Substitutions in an antibody Fv directed at the ATP synthase epsilon chain

The target was a bacterial ATP synthase epsilon chain: MDKLQLEVLTPGRILLETEADHVVLPGSMGEMGILPQHIPVVTMLNGGVLSYFVGQKQSYLAVQGGYAQVDNNHVTVLVERAAFAEEIDVVVAEQDEKEAAEHLKQLLSKSSSRATEEEYEVERKRAAAYEAQLLWAIARQAASQHK

The starting Fv was: VH: QVQLQQSGPGLVKPSGTLSLTCAVSGALVGYGASLSWVRQSPGRGLEWIGGINAWGSIYYSPSLKSRVTMSVDQPKNQFSLHLTSVTAADTAVYYCARLEGDSQYWGQGTLVTVSS VL: DIQLTQSPSSLSVSVGDRVTITCRASQARYLILAWYQQKPGKAPKLLLYATDKLASGVPSRFSGSGSGTDFTLTISSLQPEDFATYYCQHMIGPQFFGGGTKVEIK

Computed backbone of the complex, before any changes:
């Protein structure tokens, strides 16, 4: 019986390498179930919950910032952040969401005047970083609901 | 003085593509502001279609995201909406919007009817 | 995905009344909202942004508050021009609208 080879990679490490019967990806175009012999696909991933099955057991990860490639029964997930649901501290994730949201609120509260294009770019990069923190915190909370 | 001017056809055949463009004058299209498309079916509430937030991230409504694309044309100072595979349910008034801090600017609205 | 539920869906009120409209998120989140007023046949008008900041030119009788999942728009003393439909909208991530609250003359 065919199995999938699932790899989840973050910068600098391989977080997960396993065989799986079924992988569920938080694809940008919608949730995707991957079974053996799936046609080749590349999909961007929303921040959220990745899950996989070994027999009847379903395991869950939080993922944020990347994409997945499916080919020849290999599912390769390349993301900036990933964590096993069992390792998530939900209180920390909730605090991270609050901190990011508060910073984004401050940025959104500014008037329409801006001094320079250079100042705009600095603020844009800072906002994007807090948005990534927010999405990562939300992904961790969603995954932790499956503990 | 910031103004948003919408253009695009008001009649689209079923299964076709709805395409609208919003031209921005008086401000740069993408700098420091969020850009969005919103629609409203006759007698109904507001529905957000998609947008680009003030720091450049693009989001689409989950119910539409398989059919919707937004793009920015910075040289022309415009942003656009494309919605594929339309049905009668997509008949609505479509608005573009630019929100920057305490200020907002809306296009004039375009009634798009999906009919054979 | 976050859904925003406004309540009530409609109100019958008199000029001078204090009006409170609630916007509730389907999940516990630190949301940041905008509030809009819309009159028939017109584009929406921004009232509040960043949850509690007044938009340019909006009278001080409008105020916003809330955090987490529960947010309110308050009109401290309703004026004749305030009869309209009001919408909340999430400002970060997908920018969903609430279903609207119609404020009508009693």
């Amino acid at each position: 019986m065919d199995k999938l080879q699932l790899e989840v990679l973050t910068p600098g490490r391989i977080l997960l390498e396993t065989e799986a019967d079924h992988v569920v990806l938080p694809g940008s175009m919608g949730e995707m179930g991957i079974l053996p012999q799936h046609i080749p696909v590349v999909t961007m991933l929303n921040g959220g919950v990745l899950s996989y099955f070994v027999g009847q057991k379903q395991s869950y990860l939080a993922v944020q910032g990347g994409y997945a490639q499916v080919d020849n029964n290999h599912v390769t997930v390349l993301v900036e952040r990933a964590a096993f649901a069992e390792e998530i501290d939900v209180v920390v994730a909730e605090q991270d969401e609050k901190e990011a949201a508060e910073h984004l609120k401050q940025l959104l509260s500014k008037s329409s005047s801006r001094a320079t294009e250079e100042e705009y770019e600095v603020e844009r990069k800072r906002a994007a970083a807090y948005e990534a923190q927010l999405l990562w915190a939300i992904a961790r909370q969603a995954a932790s609901q499956h503990k | 003085q910031v103004q948003l001017q919408q253009s695009g056809p008001g009649l689209v055949k079923p299964s076709g593509t709805l395409s609208l463009t919003c031209a921005v004058s008086g401000a740069l299209v993408g700098y420091g502001a969020s850009l969005s498309w919103v629609r409203q079916s006759p007698g109904r509430g507001l529905e957000w279609i998609g947008g680009i937030n003030a720091w450049g991230s693009i989001y689409y409504s989950p119910s539409l995201k398989s059919r919707v694309t937004m793009s920015v044309d910075q040289p022309k100072n415009q942003f656009s909406l494309h919605l594929t595979s339309v049905t009668a349910a997509d008949t609505a008034v479509y608005y573009c919007a630019r929100l920057e801090g305490d200020s907002q600017y809306w296009g004039q609205g375009t009634l798009v009817t999906v009919s054979s | 995905d976050i859904q925003l539920t406004q309540s009530p869906s409609s109100l019958s009120v008199s000029v001078g009344d204090r009006v409170t409209i609630t916007c509730r998120a389907s999940q516990a989140r630190y949301l940041i909202l905008a509030w809009y007023q819309q009159k028939p046949g017109k584009a929406p008008k921004l009232l509040l942004y960043a949850t509690d900041k007044l938009a340019s030119g909006v009278p001080s009788r409008f105020s916003g508050s809330g955090s987490g999942t529960d947010f309110t728009l308050t009109i401290s003393s309703l004026q004749p021009e305030d009869f309209a439909t009001y919408y909340c909208q999430h400002m970060i991530g997908p920018q969903f609208f609430g279903g609207g609250t119609k404020v009508e003359i009693k």

Residues are numbered sequentially along each chain. Binder residues carry the prefix VH or VL, and unprefixed residues belong to the target.

The site was largely helical. VH W55 lay against L104, L108, R124, A127 and A128, and joined VH N53, VH S57 and VH Y59 in hydrogen bonding to E131. VH Y31 reached E117 and Y120, while VL covered the stretch from E97 to S109 and touched I138. All structures and binding effects described here, however plausible, were computed rather than measured.

1. The first mutant, VH S57R + VH Y59Q + VL Y30G, replaced two hydrogen-bond partners of E131 and a ring resting on E97 and K98. It was predicted to weaken binding greatly relative to the starting design. The Fv could not be placed reliably, so disruption of either patch remained only a possible cause.

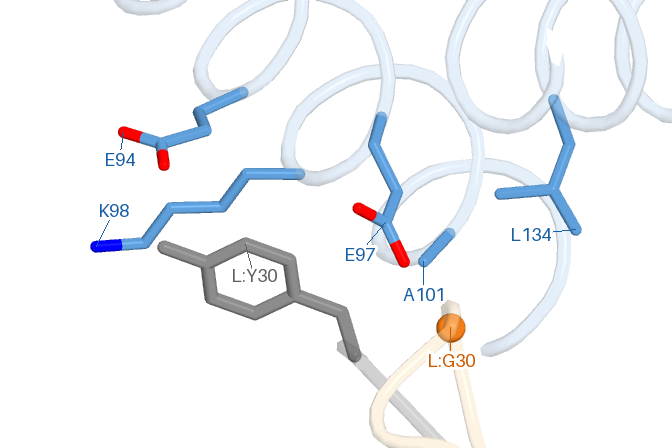
VL Y30G near E97, K98 and A101, with the old side chain in gray, the new residue in orange and target residues in blue. The close-ups each come from a single predicted structure, whose polar contacts are dashed; the description keeps to bonds found in a majority of the models.

2. In VH D102T + VL Y49R, the aspartate had grazed S112 and the tyrosine had bonded to the S109 backbone. Predicted binding was essentially unchanged, and the starting design was kept. VH T102 met S111 and VL R49 bonded to the L108 backbone, apparently an even exchange.

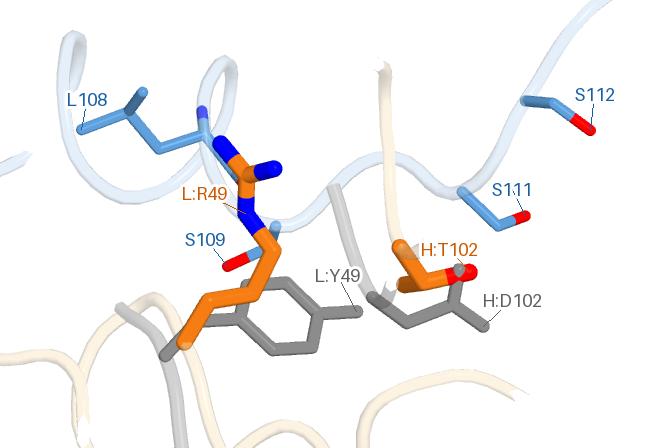
VL Y49R and VH D102T beside L108, S109, S111 and S112.

3. VH A54L + VL K53E altered an alanine whose backbone bonded to Y120 and a lysine lying against S109. The mutant came out ahead in the prediction and became the best design so far. The VH L54 backbone now bonded to R124, while VL E53 still touched S109. The charge reversal may have suited a surface bearing K105, although no new salt bridge appeared.

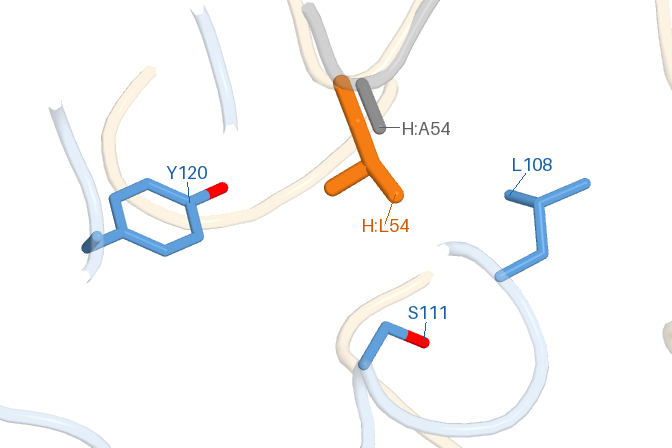
VH A54L with L108, S111 and Y120.

4. Next came VH G30L + VH Y31R + VH L54S + VL P94E. The tyrosine had contacted E117 and Y120, the leucine backbone had bonded to R124, and the other two had no steady partner. The set was predicted to strengthen binding and was carried forward. VH R31 formed a salt bridge with E117 and stayed against Y120, VH L30 and VH S54 made only glancing contact, and VL E94 made none. VL R29 reached E97 and VL Y30 gained hydrogen bonds to E97 and E102, while VL I32 left L104 and L108. The new polar contacts may have outweighed that lost packing.

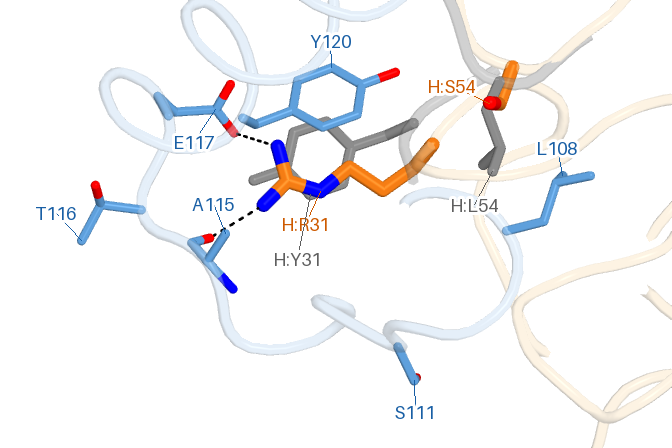
VH Y31R and VH L54S near L108, E117 and Y120.

5. Of the residues replaced in VH L99Q + VL L31M + VL I32V, only the isoleucine had steadily touched the target, at A101 and K105. Predicted to boost binding, this mutant became the best design so far. VL V32 retained K105, VL I92 took up A101, and the other two new residues stayed out of contact. The smaller valine perhaps let the loops settle differently, but the contacts did not clearly explain the gain.

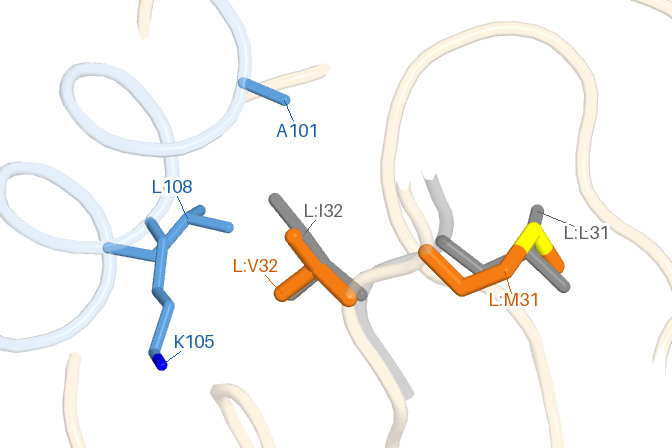
VL I32V and VL L31M with A101, K105 and L108.

6. VH S54R + VH Y59L + VL Y49F changed, respectively, a serine brushing Y120 and R124, a tyrosine bonded to E131, and a tyrosine brushing L108 and S109. It fell far behind in the prediction. VH R54 paired with E123 and VL F49 met K110, but VH L59 lost contact, and VH W55 lost both A128 and its bond to E131. The new salt bridge seemingly could not repay the damage around E131.

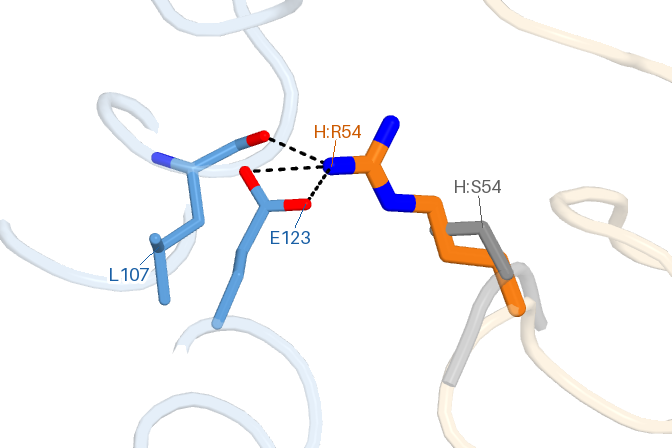
VH S54R beside L107 and E123.

7. In VH R31N + VH Y59N + VL Y49S, the old residues had supplied the E117 salt bridge, a bond to E131 and light contact with L108 and S109. Binding was predicted to diminish sharply. VH N31 and VL S49 had no steady partners, and VH N59 only skimmed E131. Asparagine was probably too short to stand in for tyrosine there.

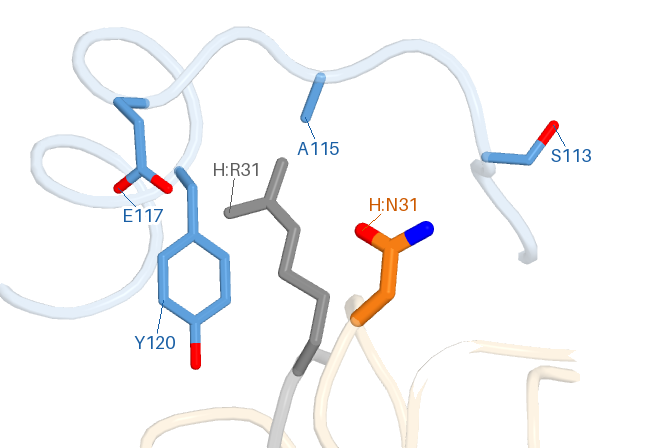
VH R31N near A115, E117 and Y120.

8. VH G32S + VH S57L + VH Y59D + VL R29S replaced a glycine whose backbone bonded to Y120, two partners of E131, and an arginine spanning E97 and I138. The prediction put it far behind, and no trustworthy arrangement emerged. Removing hydrogen-bond donors while placing a carboxylate near E131 was a plausible cause.

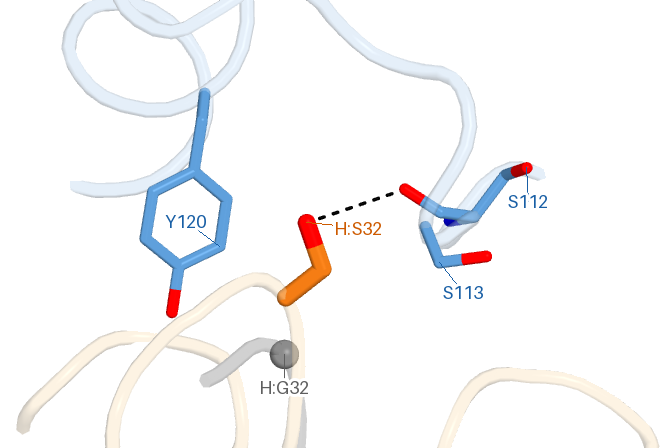
VH G32S with S112, S113 and Y120.

9. The mutant VH S54L + VH Y59R + VL R29L affected faint contacts with Y120 and R124, a hydrogen bond to E131 and the E97 salt bridge. It was predicted to weaken binding greatly. VH R59 formed a salt bridge with E131, yet VH W55 lost A128, VL L29 kept only I138, and VL Y30 lost A101 and E102. Since leucine had been tolerated at VH 54, the other two substitutions were likelier causes.

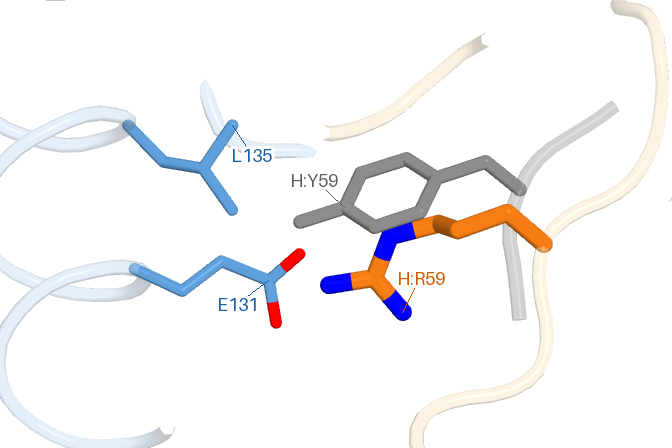
VH Y59R beside E131 and L135.

10. VH R31G + VL Y30F removed the arginine paired with E117 and the hydroxyl of a tyrosine contacting E97, K98, A101 and E102. The mutant came out about level in the prediction and was not adopted. VH G31 lost contact and VL F30 held only E97 and K98, while VL A50 gained L108 and S109. Either the lost interactions contributed little or the new packing offset them.

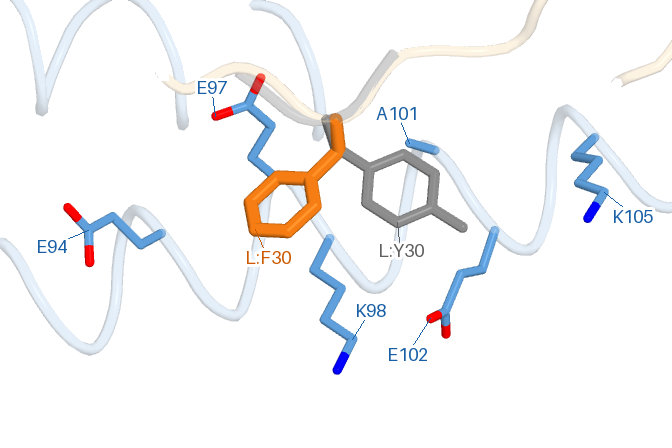
VL Y30F among E97, K98, A101 and E102.

11. In VH L30E + VH R31N + VH N53G + VH S57N, the first two residues had faced the E117 and Y120 patch, and the last two had bonded to E131. Predicted binding diminished steeply. Only VH N57 remained in contact, still bonded to E131, while VH W55 lost A128 and VL Y30 lost A101 and E102. As the E117 bridge had seemed expendable, losing VH N53 may have mattered more, though it was not tested alone.

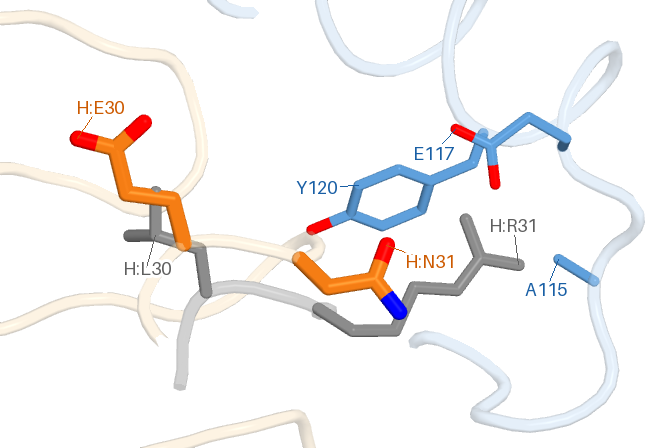
VH R31N and VH L30E near A115, E117 and Y120.

12. VL Y30E + VL Y49R replaced the tyrosine bonded to E97 and E102 and the one grazing L108 and S109. This pair came out behind in the prediction. VL R49 bonded to the backbone of L108 and S109, but VL E30 lacked the E102 contact, and VL R29 lost its E97 bridge and I138. Because VL Y49R had been tolerated in mutant 2, an acid placed among target glutamates was the likelier liability.

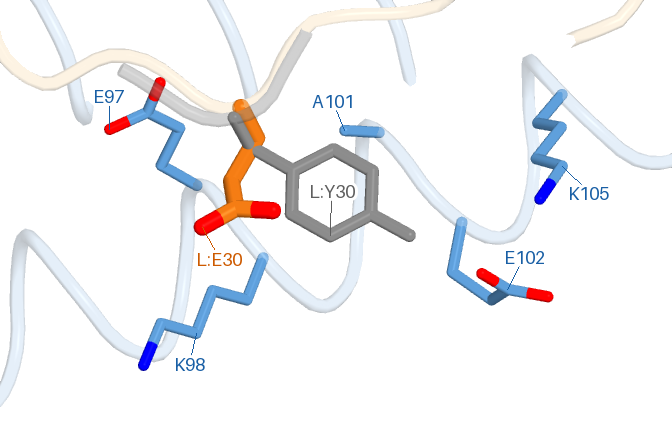
VL Y30E with E97, K98, E102 and K105.

13. VH S54R + VL R29G exchanged the serine near Y120 and R124 and the arginine engaging E97 and I138. Binding was predicted to weaken markedly. VL G29 scarcely reached E97. VH R54 again paired with E123, and VH W55 traded A128 and E131 for L107, L108 and E123. The resemblance to mutant 6 suggested that arginine at VH 54 drew the tryptophan out of position.

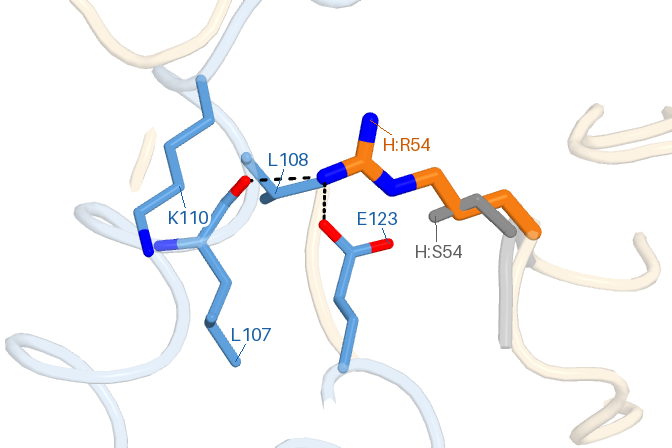
VH S54R near L107, L108, K110 and E123.

14. VH R31Y + VL Y30F + VL V32I + VL T51N altered the partners of E117 and E102 and two residues adjoining K105. In the prediction it finished behind the best design so far. VH Y31 kept only Y120 and VL F30 only K98. VL N51 met K105, and VL I32 took A101 back from VL I92. Polar losses resembling those of mutant 10 may have gone uncompensated here.

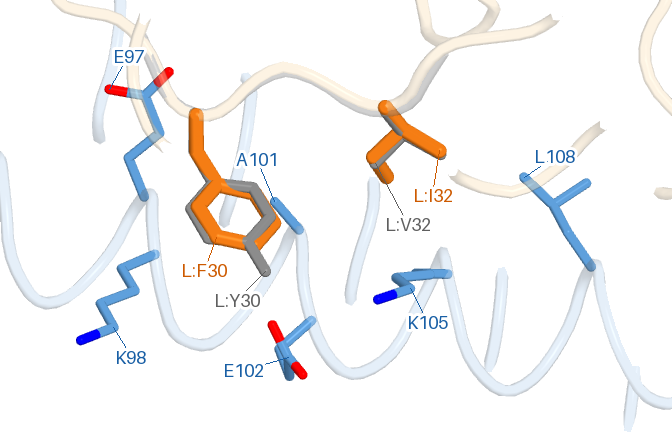
VL Y30F and VL V32I with K98, A101, E102 and K105.

15. In VL R29T + VL Y30V + VL V32L + VL T51F, the first two residues had held E97 and its surroundings, and the others had bordered K105. The combination was predicted to diminish binding severely. VL T29 and VL V30 merely brushed E97, whereas contact with K105 changed little. The short, branched side chains probably lacked the reach of arginine and tyrosine.

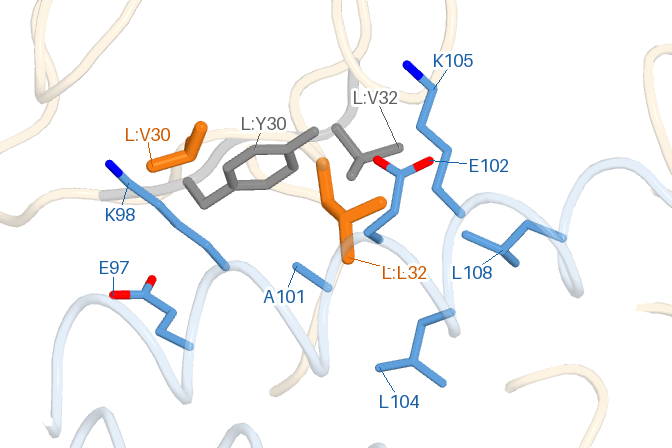
VL Y30V and VL V32L near E97, A101, K105 and L108.

16. VH R31W + VL Y49I replaced the arginine on E117 and Y120 and the tyrosine skimming L108 and S109. It was predicted to weaken binding. VH W31 touched the same residues without a salt bridge, and VL I49 rested on L108. Given mutant 10, the missing bridge was an incomplete explanation, and the contacts offered no clear alternative.

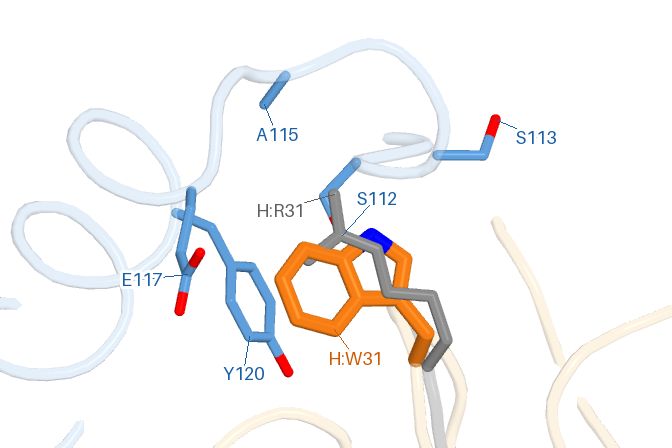
VH R31W beside A115, E117 and Y120.

The best design overall was mutant 5, which came out far ahead of the start in the prediction. It carried VH G30L + VH Y31R + VH A54S + VH L99Q + VL L31M + VL I32V + VL K53E + VL P94E.

Its sequence was: VH: QVQLQQSGPGLVKPSGTLSLTCAVSGALVLRGASLSWVRQSPGRGLEWIGGINSWGSIYYSPSLKSRVTMSVDQPKNQFSLHLTSVTAADTAVYYCARQEGDSQYWGQGTLVTVSS VL: DIQLTQSPSSLSVSVGDRVTITCRASQARYMVLAWYQQKPGKAPKLLLYATDELASGVPSRFSGSGSGTDFTLTISSLQPEDFATYYCQHMIGEQFFGGGTKVEIK

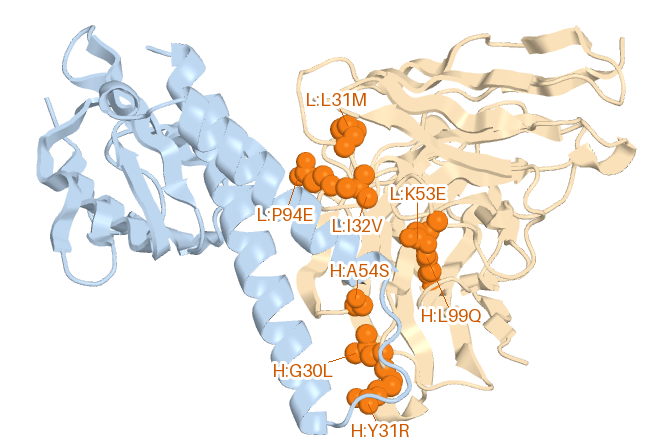
The final complex, with the target in pale blue, the binder in pale orange and side chains that differ from the start as orange spheres.

Because substitutions always came in groups, preferences at single positions remained inferences. The predictions favored two main anchors. One was a large aromatic, VH W55, seated on L104, R124, A127 and A128, with the neutral donors VH N53, VH S57 and VH Y59 joining it around E131. The other was a long, basic VL R29 spanning E97 and I138, beside an aromatic ring at VL 30. Between them, the hydrophobic VL V32, VL M91 and VL I92 covered K105, L108, A101 and L134. Arginine at VH 31 complemented E117 but appeared dispensable. The predictions argued against replacing VH Y59 or VL R29, placing arginine at VH 54, or putting a small or acidic residue at VL 30, even where such mutants gained contacts elsewhere.